Mutations of an antibody Fv against UPF0235 protein HZ993_11205

The target is the bacterial UPF0235 protein HZ993_11205, with residues written without a prefix: MTPSRPRNATGDTFFAWDGDTLVVNILGKPAASKDAIGKPMGTQLKVSVTAAPKDGKATDHMVRFLAPLFGVAVADIEVVFGQESIHKQLRIKAPKKLPAVFSV

The starting Fv, with its heavy (H:) and light (L:) chains each numbered sequentially: VH: QVQLQQSAAELARPGASVKMSCKASGYNFSFGEMHWVKQRPGQGLEWIGYIFVSYDIAEYNQNFKDKTTLTADKSSSTAYMQLNSLTSEDSAVYYCARDRGRFRLDYWGQGTLVTVSA VL: DIVLTQSPASLAVSLGQRATISCRASESLIYKGKNYLNWFQQTPGQPPKLLIYGASKLASGVPARFSGSGSGTDFSLNIHPMEEDDTAMYFCQQGVKSPVTFGGGTKLEIK

Computed backbone of the complex, before any changes:
């Protein structure tokens, strides 16, 4: 049984569905005061992490922060683009829950 | 259903440039990556590079960096590849392919044949 | 660059029998606990078709007579039972490291 899903991204949105996989464009904010999901910033979702922006470590920290919020294992999140950039794209396999920002 | 429709075969002379297209449908092109692969007659597959459509950023195999330019047009859901300074070694079929993440190329275009002859 | 070596280069198999194709990588294809080795089928005049991804997972619409196995540097594609439509070239491909690379191919045909 396939449950209803949020509307697919069109135009000026920060996510899209590819089957059961959620594809999300991220604007990373490393060295922040706390880990948090922020507001959409154009076609990207702002995500803050406390880790410093070094050698992809902030991205690894971000993935660990996000995994429980989507109800998935760290291994279910793939960094498709931006391991060492503030502009990222993630693929989240079969999320079991979604942060409120996806409920539009 | 996902479809990738590539432009027609090209006949070109040495030194010229050609630009081919790959029109996507059936999925969100703007959030995808598009790969390009070369296959010479009777030969294996050689990866050229890809373009991250959302960010308009391309990554190239070093062997093709000076040979090719990858672009995309979100409004028409079309990816483009330009080949420059053509030689006979550029005669091949060129495929576009959609990436499902970490180079899982699950749908391919039908290919564009490029023939370079004097 | 990661080199993928396929063997054999050519294989003839009787209808209904088992075909096994090997792919060996010059370095591990494991990234964050997963194997990034894919298998493709290509019939003449057609684009490659994805059969197997993640070493062992069937792509959408691929019959269960195709299977993949292996880990790290040694991988196999298995076809059982062999059918007439399976006559094709087969390529392995790694997705762990740029540049993307393919094996040299294995030609499979009915004996």
């Amino acid at each position: 049984m396939t449950p209803s899903r949020p509307r697919n991204a069109t135009g000026d949105t920060f996510f899209a569905w590819d089957g059961d996989t959620l594809v999300v464009n991220i604007l990373g904010k490393p060295a922040a005061s706390k880990d948090a999901i922020g507001k959409p910033m154009g076609t990207q979702l702002k995500v803050s992490v406390t880790a410093a922006p070094k050698d992809g470590k902030a991205t690894d920290h971000m993935v660990r922060f996000l995994a429980p919020l989507f109800g998935v294992a760290v291994a279910d999140i793939e960094v498709v683009f931006g391991q060492e950039s503030i502009h990222k794209q993630l693929r989240i396999k079969a999320p079991k829950k979604l942060p409120a920002v996806f409920s539009v | 259903q996902v479809q990738l429709q590539q432009s027609a075969a090209e006949l070109a002379r040495p030194g010229a440039s050609v630009k081919m297209s790959c029109k996507a449908s059936g999925y969100n092109f703007s959030f995808g990556e598009m790969h390009w692969v070369k296959q010479r007659p009777g030969q294996g597959l050689e990866w050229i590079g890809y373009i991250f459509v959302s960010y308009d950023i391309a990554e190239y195999n070093q062997n093709f960096k000076d040979k090719t330019t990858l672009t995309a047009d979100k409004s028409s859901s079309t990816a483009y590849m330009q080949l420059n300074s053509l030689t006979s070694e550029d005669s091949a079929v060129y495929y576009c392919a959609r990436d499902r993440g970490r180079f899982r190329l699950d749908y391919w275009g039908q290919g564009t044949l490029v023939t370079v002859s004097a | 660059d990661i080199v993928l070596t396929q063997s054999p280069a050519s294989l003839a198999v009787s209808l209904g029998q088992r075909a096994t194709i090997s792919c060996r990588a010059s370095e591990s294809l494991i990234y964050k606990g997963k194997n990034y080795l894919n298998w493709f089928q290509q019939t003449p005049g057609q684009p490659p078709k994805l059969l197997i991804y993640g070493a062992s997972k069937l792509a959408s619409g691929v019959p269960a007579r195709f299977s993949g196995s292996g880990s790290g540097t040694d991988f196999s594609l298995n076809i059982h039972p062999m059918e007439e439509d399976d006559t094709a070239m087969y390529f392995c491909q790694q997705g762990v490291k740029s540049p993307v690379t393919f094996g040299g191919g294995t030609k499979l045909e009915i004996k």

Every structure and binding outcome here is a computed prediction, not a measurement.

1. The first variant is H:Tyr55→Gln, in CDR-H2. The tyrosine lies against Asn25, Gln44, Phe81, His87 and Lys88, and hydrogen-bonds to Gln44 and the Lys88 backbone. In a word, predicted binding is worse, and by a wide margin. The variant yields no reliable model of the complex, so its contacts cannot be read. Glutamine can still form hydrogen bonds, which suggests that the broad, largely nonpolar ring is what is missed. The starting design remains the running best.

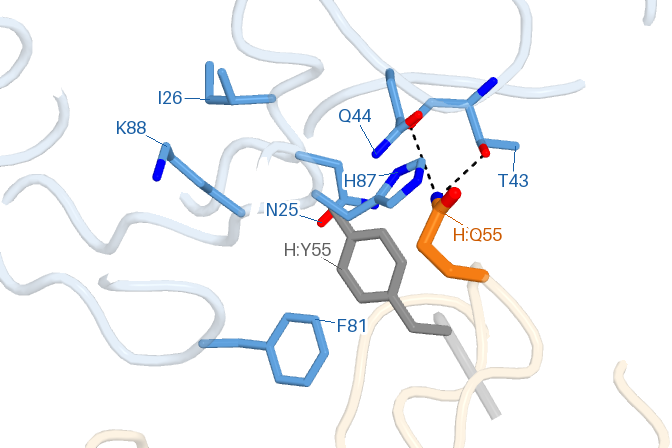
H:Tyr55→Gln beside target Asn25, Gln44, Phe81, His87 and Lys88, with the old side chain gray, the new one orange and the target's residues blue. In every panel, a dashed line is a polar contact in that particular model; the text follows the consensus of the predictions, so the two can differ.

2. L:Tyr36→Phe removes a hydroxyl from a CDR-L1 residue that only grazes Glu78. Relative to the running best, the mutation seems to disfavor complex formation in the model. No dependable binding position emerges. The hydroxyl is the only chemical difference, so it may matter more than the faint contact implies, perhaps as a partner for the Glu78 carboxylate. The tyrosine stays.

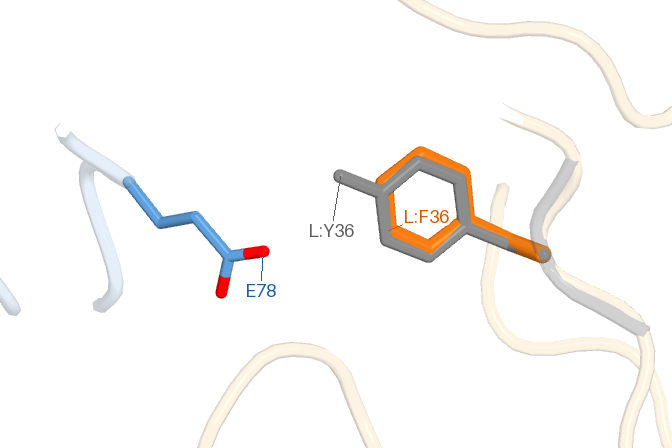
L:Tyr36→Phe near target Glu78, with the variant laid onto the earlier design's pose.

3. H:Gly101→Ser adds a small side chain in CDR-H3, where the glycine lightly brushes Glu78, Val80 and Arg91. If the binder takes on this mutation, its engagement with the target is predicted to be preserved. The serine hydrogen-bonds to Glu78, and L:Lys32 gains a hydrogen bond to Gln83. However, H:Arg102 stops resting against Glu78, and L:Lys34 loses its bond to the Ala75 backbone. Gains and losses plausibly cancel, and the mutation is not carried forward.

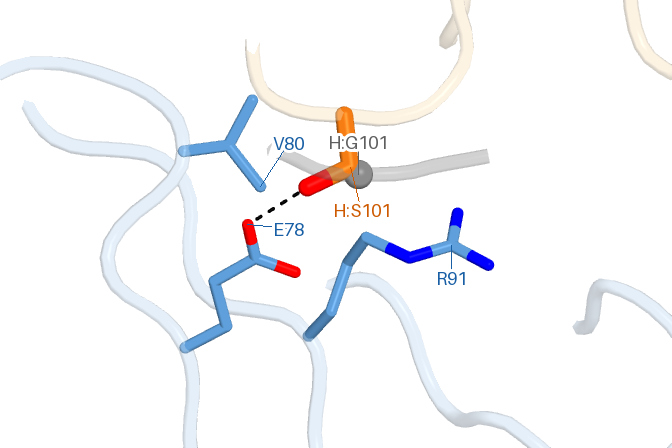
H:Gly101→Ser with target Glu78, Val80 and Arg91.

4. H:Tyr55→Met replaces the ring that spans Asn25, Gln44, Phe81, His87 and Lys88 with a flexible, nonpolar chain. The modeled interaction with the target is essentially unaffected. Methionine keeps contact with Asn25 and Gln44 but gives up the tyrosine's hydrogen bonds. Nearby, H:Ile57 reaches His87 and H:Glu59 reaches Phe81, while H:Arg102 bonds to the Val79 backbone. H:Asn28, H:Phe31 and L:Lys34 each lose an interaction. Set beside glutamine, this suggests that nonpolar bulk matters more here than hydrogen bonding, at least when neighbors can take up the slack. The running best keeps its tyrosine.

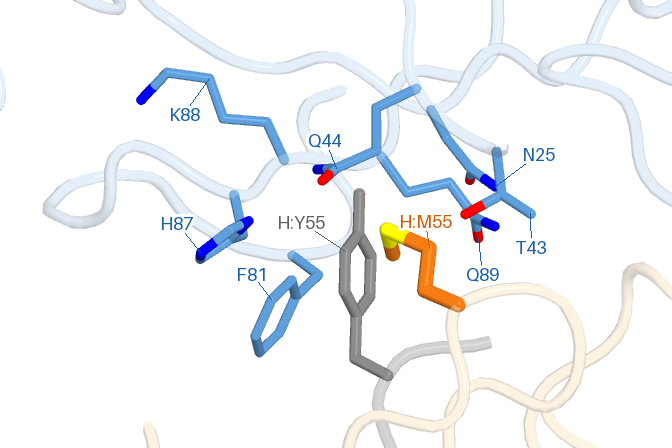
H:Tyr55→Met among target Asn25, Gln44, Phe81, His87 and Lys88.

5. L:Lys32→Arg changes a CDR-L1 residue that forms a salt bridge with Asp60, on a target helix. Benchmarked against the running best, the variant ranks far higher for predicted binding. Arginine keeps the salt bridge and also lies against Val63 and Val79. Elsewhere, H:Glu33 gains a hydrogen bond to Gln89 and H:Arg102 one to the Val80 backbone, while H:Asn28 leaves Ala16. The longer side chain, with its flat guanidinium group, probably suits a site where an acid sits beside nonpolar surface, since it can serve both at once. This variant becomes the running best.

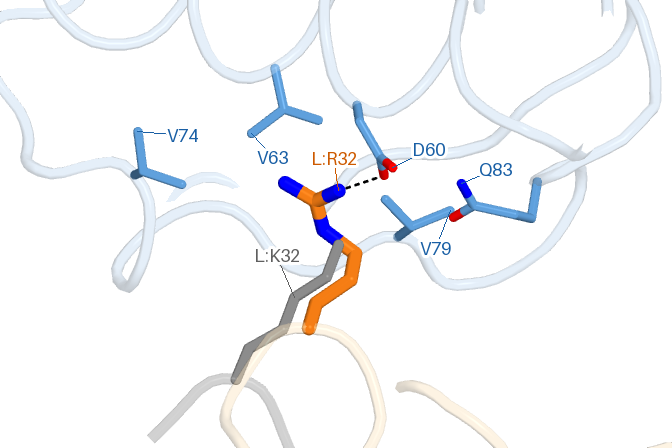
L:Lys32→Arg with target Asp60, Val63 and Val79.

6. H:Tyr55→Gln is now applied to the design carrying L:Arg32. Here the tyrosine contacts Asn25, Gln44, Phe81 and His87, with hydrogen bonds to Gln44 and the backbones of Ile26 and Lys88. Predicted binding is weaker than that of the running best. This time the complex can be modeled, and the glutamine only skims Asn25, Thr43 and Gln44. It neither covers the tyrosine's surface nor reproduces its bonds, which again points to a need for nonpolar bulk. The mutation is dropped.

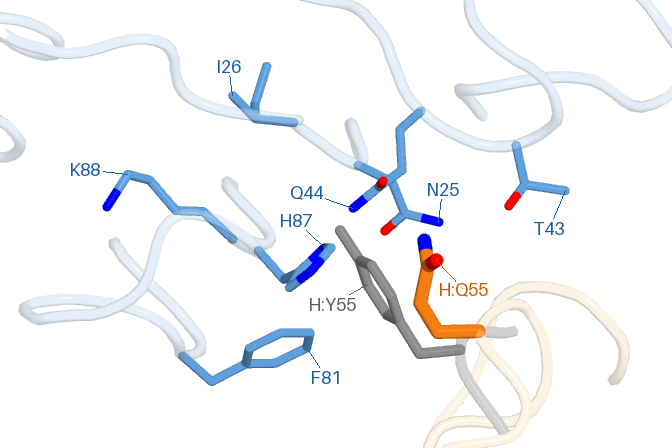
H:Tyr55→Gln in the L:Arg32 design, with target Asn25, Ile26, Thr43, Gln44, Phe81 and His87.

7. L:Tyr36→His alters a tyrosine that, in the running best, hydrogen-bonds to Glu78. The short verdict on predicted binding is much worse. The model cannot place this variant on the target with confidence. Histidine can donate a hydrogen bond, but it is shorter and may not reach the carboxylate. Together with the phenylalanine result, this suggests that the position needs both the length of tyrosine and its hydroxyl. L:Tyr36 is retained.

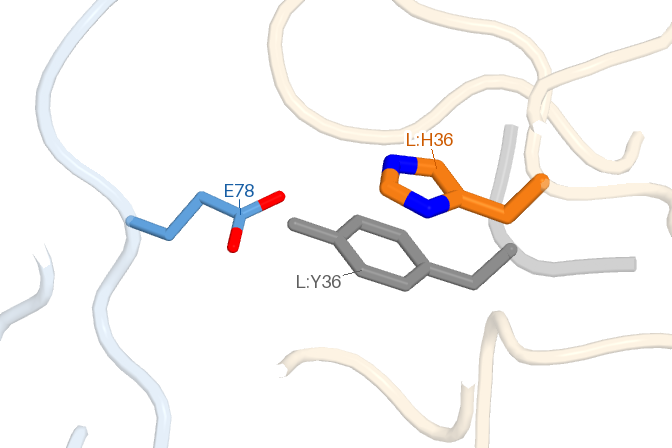
L:Tyr36→His next to target Glu78.

8. H:Phe31→Gln changes the CDR-H1 ring that nestles against Thr13, Phe14, Phe15, Ala16, Val23 and Asn25. Compared with the running best, the mutation is predicted to strongly disfavor complex formation. No trustworthy arrangement of the complex is found. This patch, formed by a target loop and adjoining strands, is largely nonpolar, and an amide is probably a poor substitute for a hydrophobic anchor there. The phenylalanine stays.

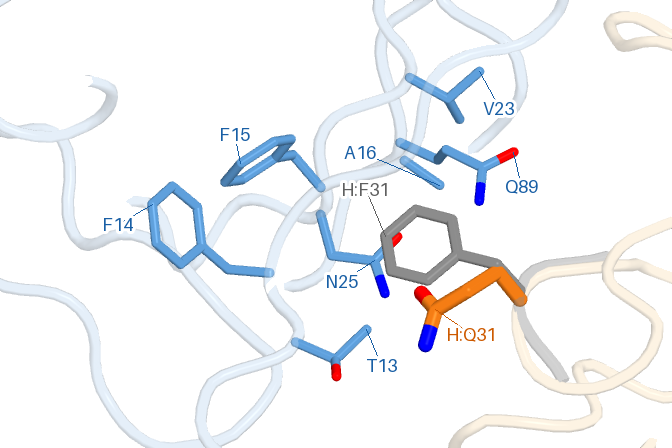
H:Phe31→Gln against target Thr13, Phe14, Phe15, Ala16, Val23 and Asn25, with the variant laid onto the earlier design's pose.

9. H:Phe52→Trp enlarges a CDR-H2 ring that rests against Phe81. With this mutation, engagement with the target is expected to be severely impaired. The tryptophan still touches Phe81 and extends to His87 and Lys88, so the contacts alone do not explain the drop. One possibility is that the larger ring crowds a region already served by H:Tyr55. The running best is unchanged.

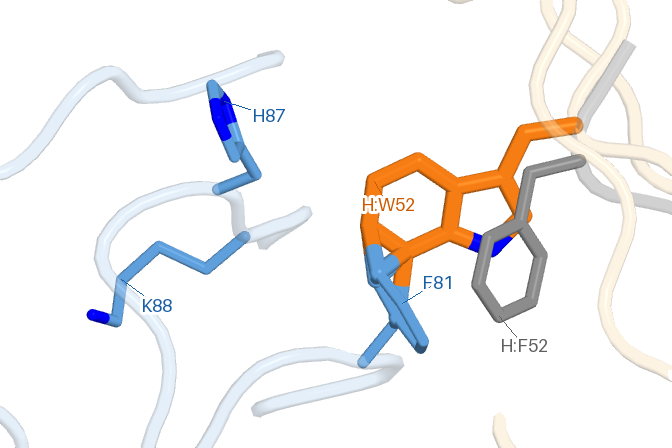
H:Phe52→Trp with target Phe81, His87 and Lys88.

10. H:Glu33→Phe replaces a CDR-H1 acid that hydrogen-bonds to Gln89. The predicted interaction between the target and this variant benefits. The new ring settles against Val80 and Phe81, and CDR-H2 makes further contacts: H:Phe52 with Gln89, H:Tyr55 with Lys88 and H:Ile57 with Phe81. H:Arg102 loses its bond to the Val80 backbone, and L:Arg32 slips off Val63. Covering this nonpolar stretch of strand with a ring is probably worth more than the hydrogen bond of a charged side chain. The variant becomes the running best.

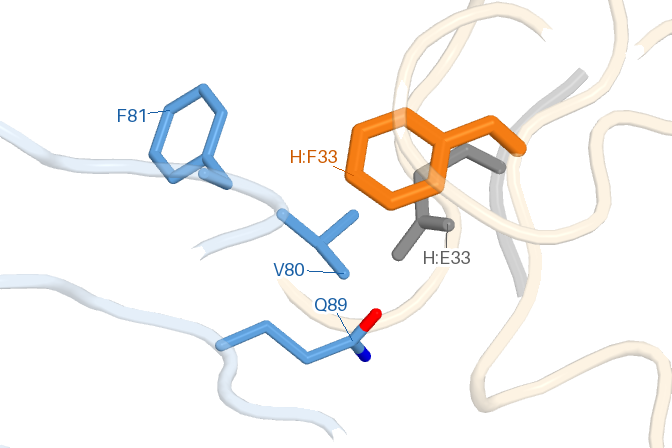
H:Glu33→Phe with target Val80, Phe81 and Gln89.

11. H:Asp99→Gln removes a negative charge from a CDR-H3 position that has no consistent contact with the target. Set against the running best, the variant ranks higher for predicted binding. The glutamine itself makes only glancing contact with Val80. However, H:Arg102 now hydrogen-bonds through its backbone to Glu78 and also bonds to the Val79 backbone, and L:Arg32 regains Val63. The gain therefore looks indirect, perhaps because the loop sits better along the target strand without the aspartate. The mutation joins L:Arg32 and H:Phe33 in the running best.

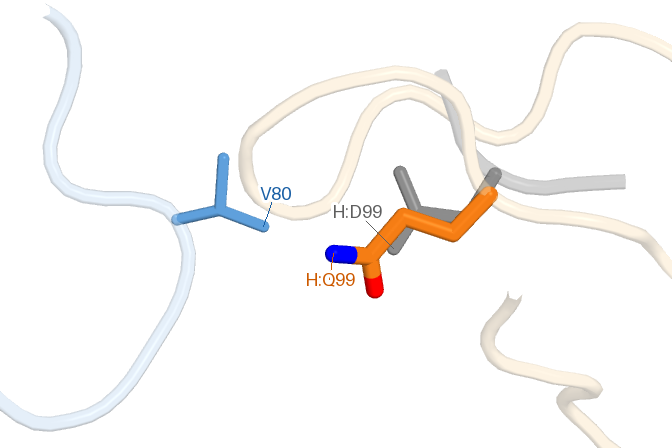
H:Asp99→Gln near target Val80.

12. H:Phe33→Lys puts a flexible, positively charged side chain in place of the ring lying over Val80 and Phe81. Modeled binding falls far below that of the running best. Lysine still touches Phe81 but not Val80, and H:Ile57 also loses Phe81. Both glutamate and lysine fare worse here than phenylalanine, so the site appears to favor nonpolar surface over a charge of either sign. H:Phe33 is kept.

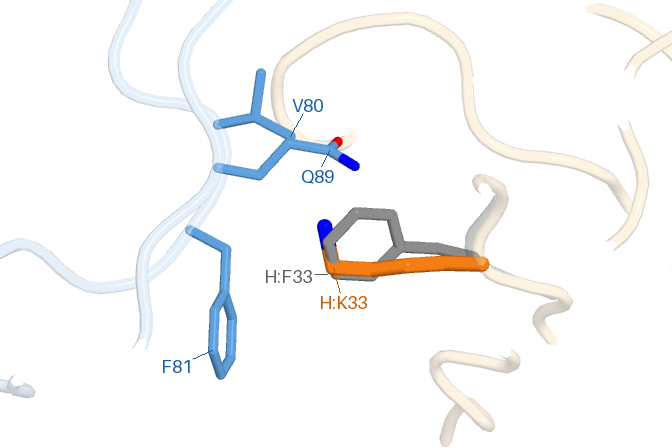
H:Phe33→Lys with target Val80, Phe81 and Gln89.

13. H:Phe31→Met changes the ring that contacts Thr13 through Ala16, Val23 and Asn25, at a position whose backbone hydrogen-bonds to Gln89. Summed up in a word, the predicted effect is neutral. Methionine covers nearly the same patch, trading Thr13 for Val24, and the backbone bond survives. H:Tyr55 loses contact with Phe81, and H:Arg102 no longer rests against Glu78. Given the glutamine result, the position seems to need a sizable hydrophobic side chain, though not necessarily an aromatic one. The running best keeps phenylalanine.

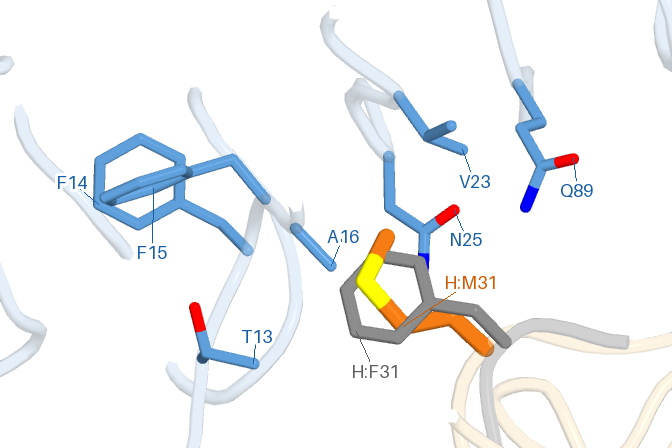
H:Phe31→Met against target Phe14, Phe15, Ala16, Val23 and Asn25.

14. H:Gly101→Glu introduces an acid where the glycine sits at the fringe of Glu78, Val80 and Arg91. Relative to the running best, the mutation seems to leave modeled complex formation unaffected. The glutamate lies against Arg91 and forms a salt bridge with it. H:Arg100 and H:Arg104 are no longer close to that like charge, and H:Arg100 settles against Asp18. The new carboxylate is itself near Asp18, however, and that repulsion may offset the gains. As with serine, an added polar interaction brings no net predicted benefit, and the glycine stays.

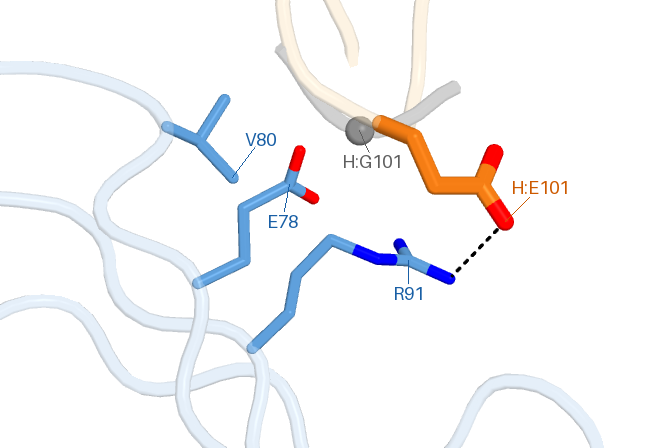
H:Gly101→Glu with target Glu78, Val80 and Arg91.

15. H:Arg104→Tyr replaces a CDR-H3 arginine that sits near the similarly charged Arg91. If the binder takes on this mutation, its predicted engagement with the target stays about the same. The tyrosine removes the like-charge pairing but only brushes Glu78. The repulsion was probably mild, and the ring finds little to hold. The mutation is not carried forward.

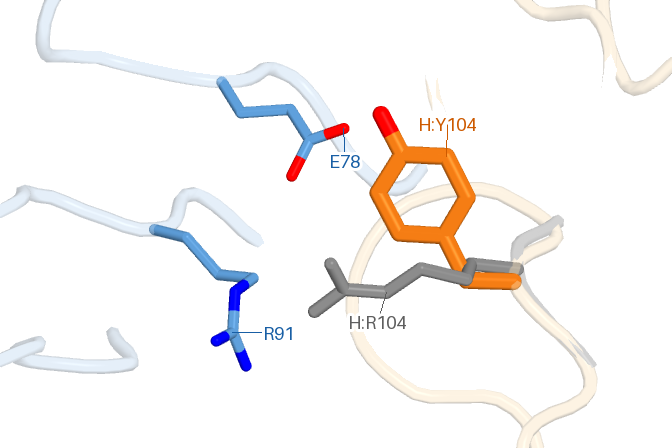
H:Arg104→Tyr near target Glu78 and Arg91.

The best design overall is variant 11, which carries L:Lys32→Arg + H:Glu33→Phe + H:Asp99→Gln. Its modeled interface is confident, and its predicted binding is far better than that of the starting design.

Final sequence: VH: QVQLQQSAAELARPGASVKMSCKASGYNFSFGFMHWVKQRPGQGLEWIGYIFVSYDIAEYNQNFKDKTTLTADKSSSTAYMQLNSLTSEDSAVYYCARQRGRFRLDYWGQGTLVTVSA VL: DIVLTQSPASLAVSLGQRATISCRASESLIYRGKNYLNWFQQTPGQPPKLLIYGASKLASGVPARFSGSGSGTDFSLNIHPMEEDDTAMYFCQQGVKSPVTFGGGTKLEIK

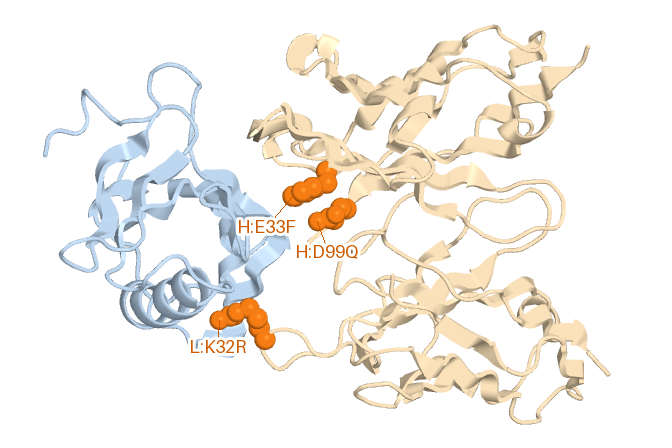
The whole final complex, with the target pale blue, the binder pale orange and the side chains that differ from the start as orange spheres.

For this target, the predictions favor a heavy chain that covers the strands with nonpolar side chains. H:31 needs a hydrophobic anchor, phenylalanine or methionine, against Phe14, Phe15, Ala16 and Val23. H:33 does best with phenylalanine over Val80 and Phe81, and H:52 with phenylalanine beside Phe81. H:55 takes tyrosine against Asn25 and Gln44, and methionine is comparable in the starting design. On the light chain, the predictions favor arginine at L:32, which pairs with Asp60 while covering Val63 and Val79, and tyrosine at L:36 to bond with Glu78. In CDR-H3, glutamine is preferred to aspartate at H:99, apparently by helping H:Arg102 bond along Glu78 and Val79. H:101 and H:104 tolerate the mutations tried but gain nothing from them.

The models argue against glutamine at H:31 or H:55, a charge at H:33, tryptophan at H:52, and phenylalanine or histidine at L:36. Extra contacts or a new salt bridge do not by themselves improve predicted binding. The clearest gains come with covering the target's nonpolar surface while keeping the polar links to Asp60 and Glu78.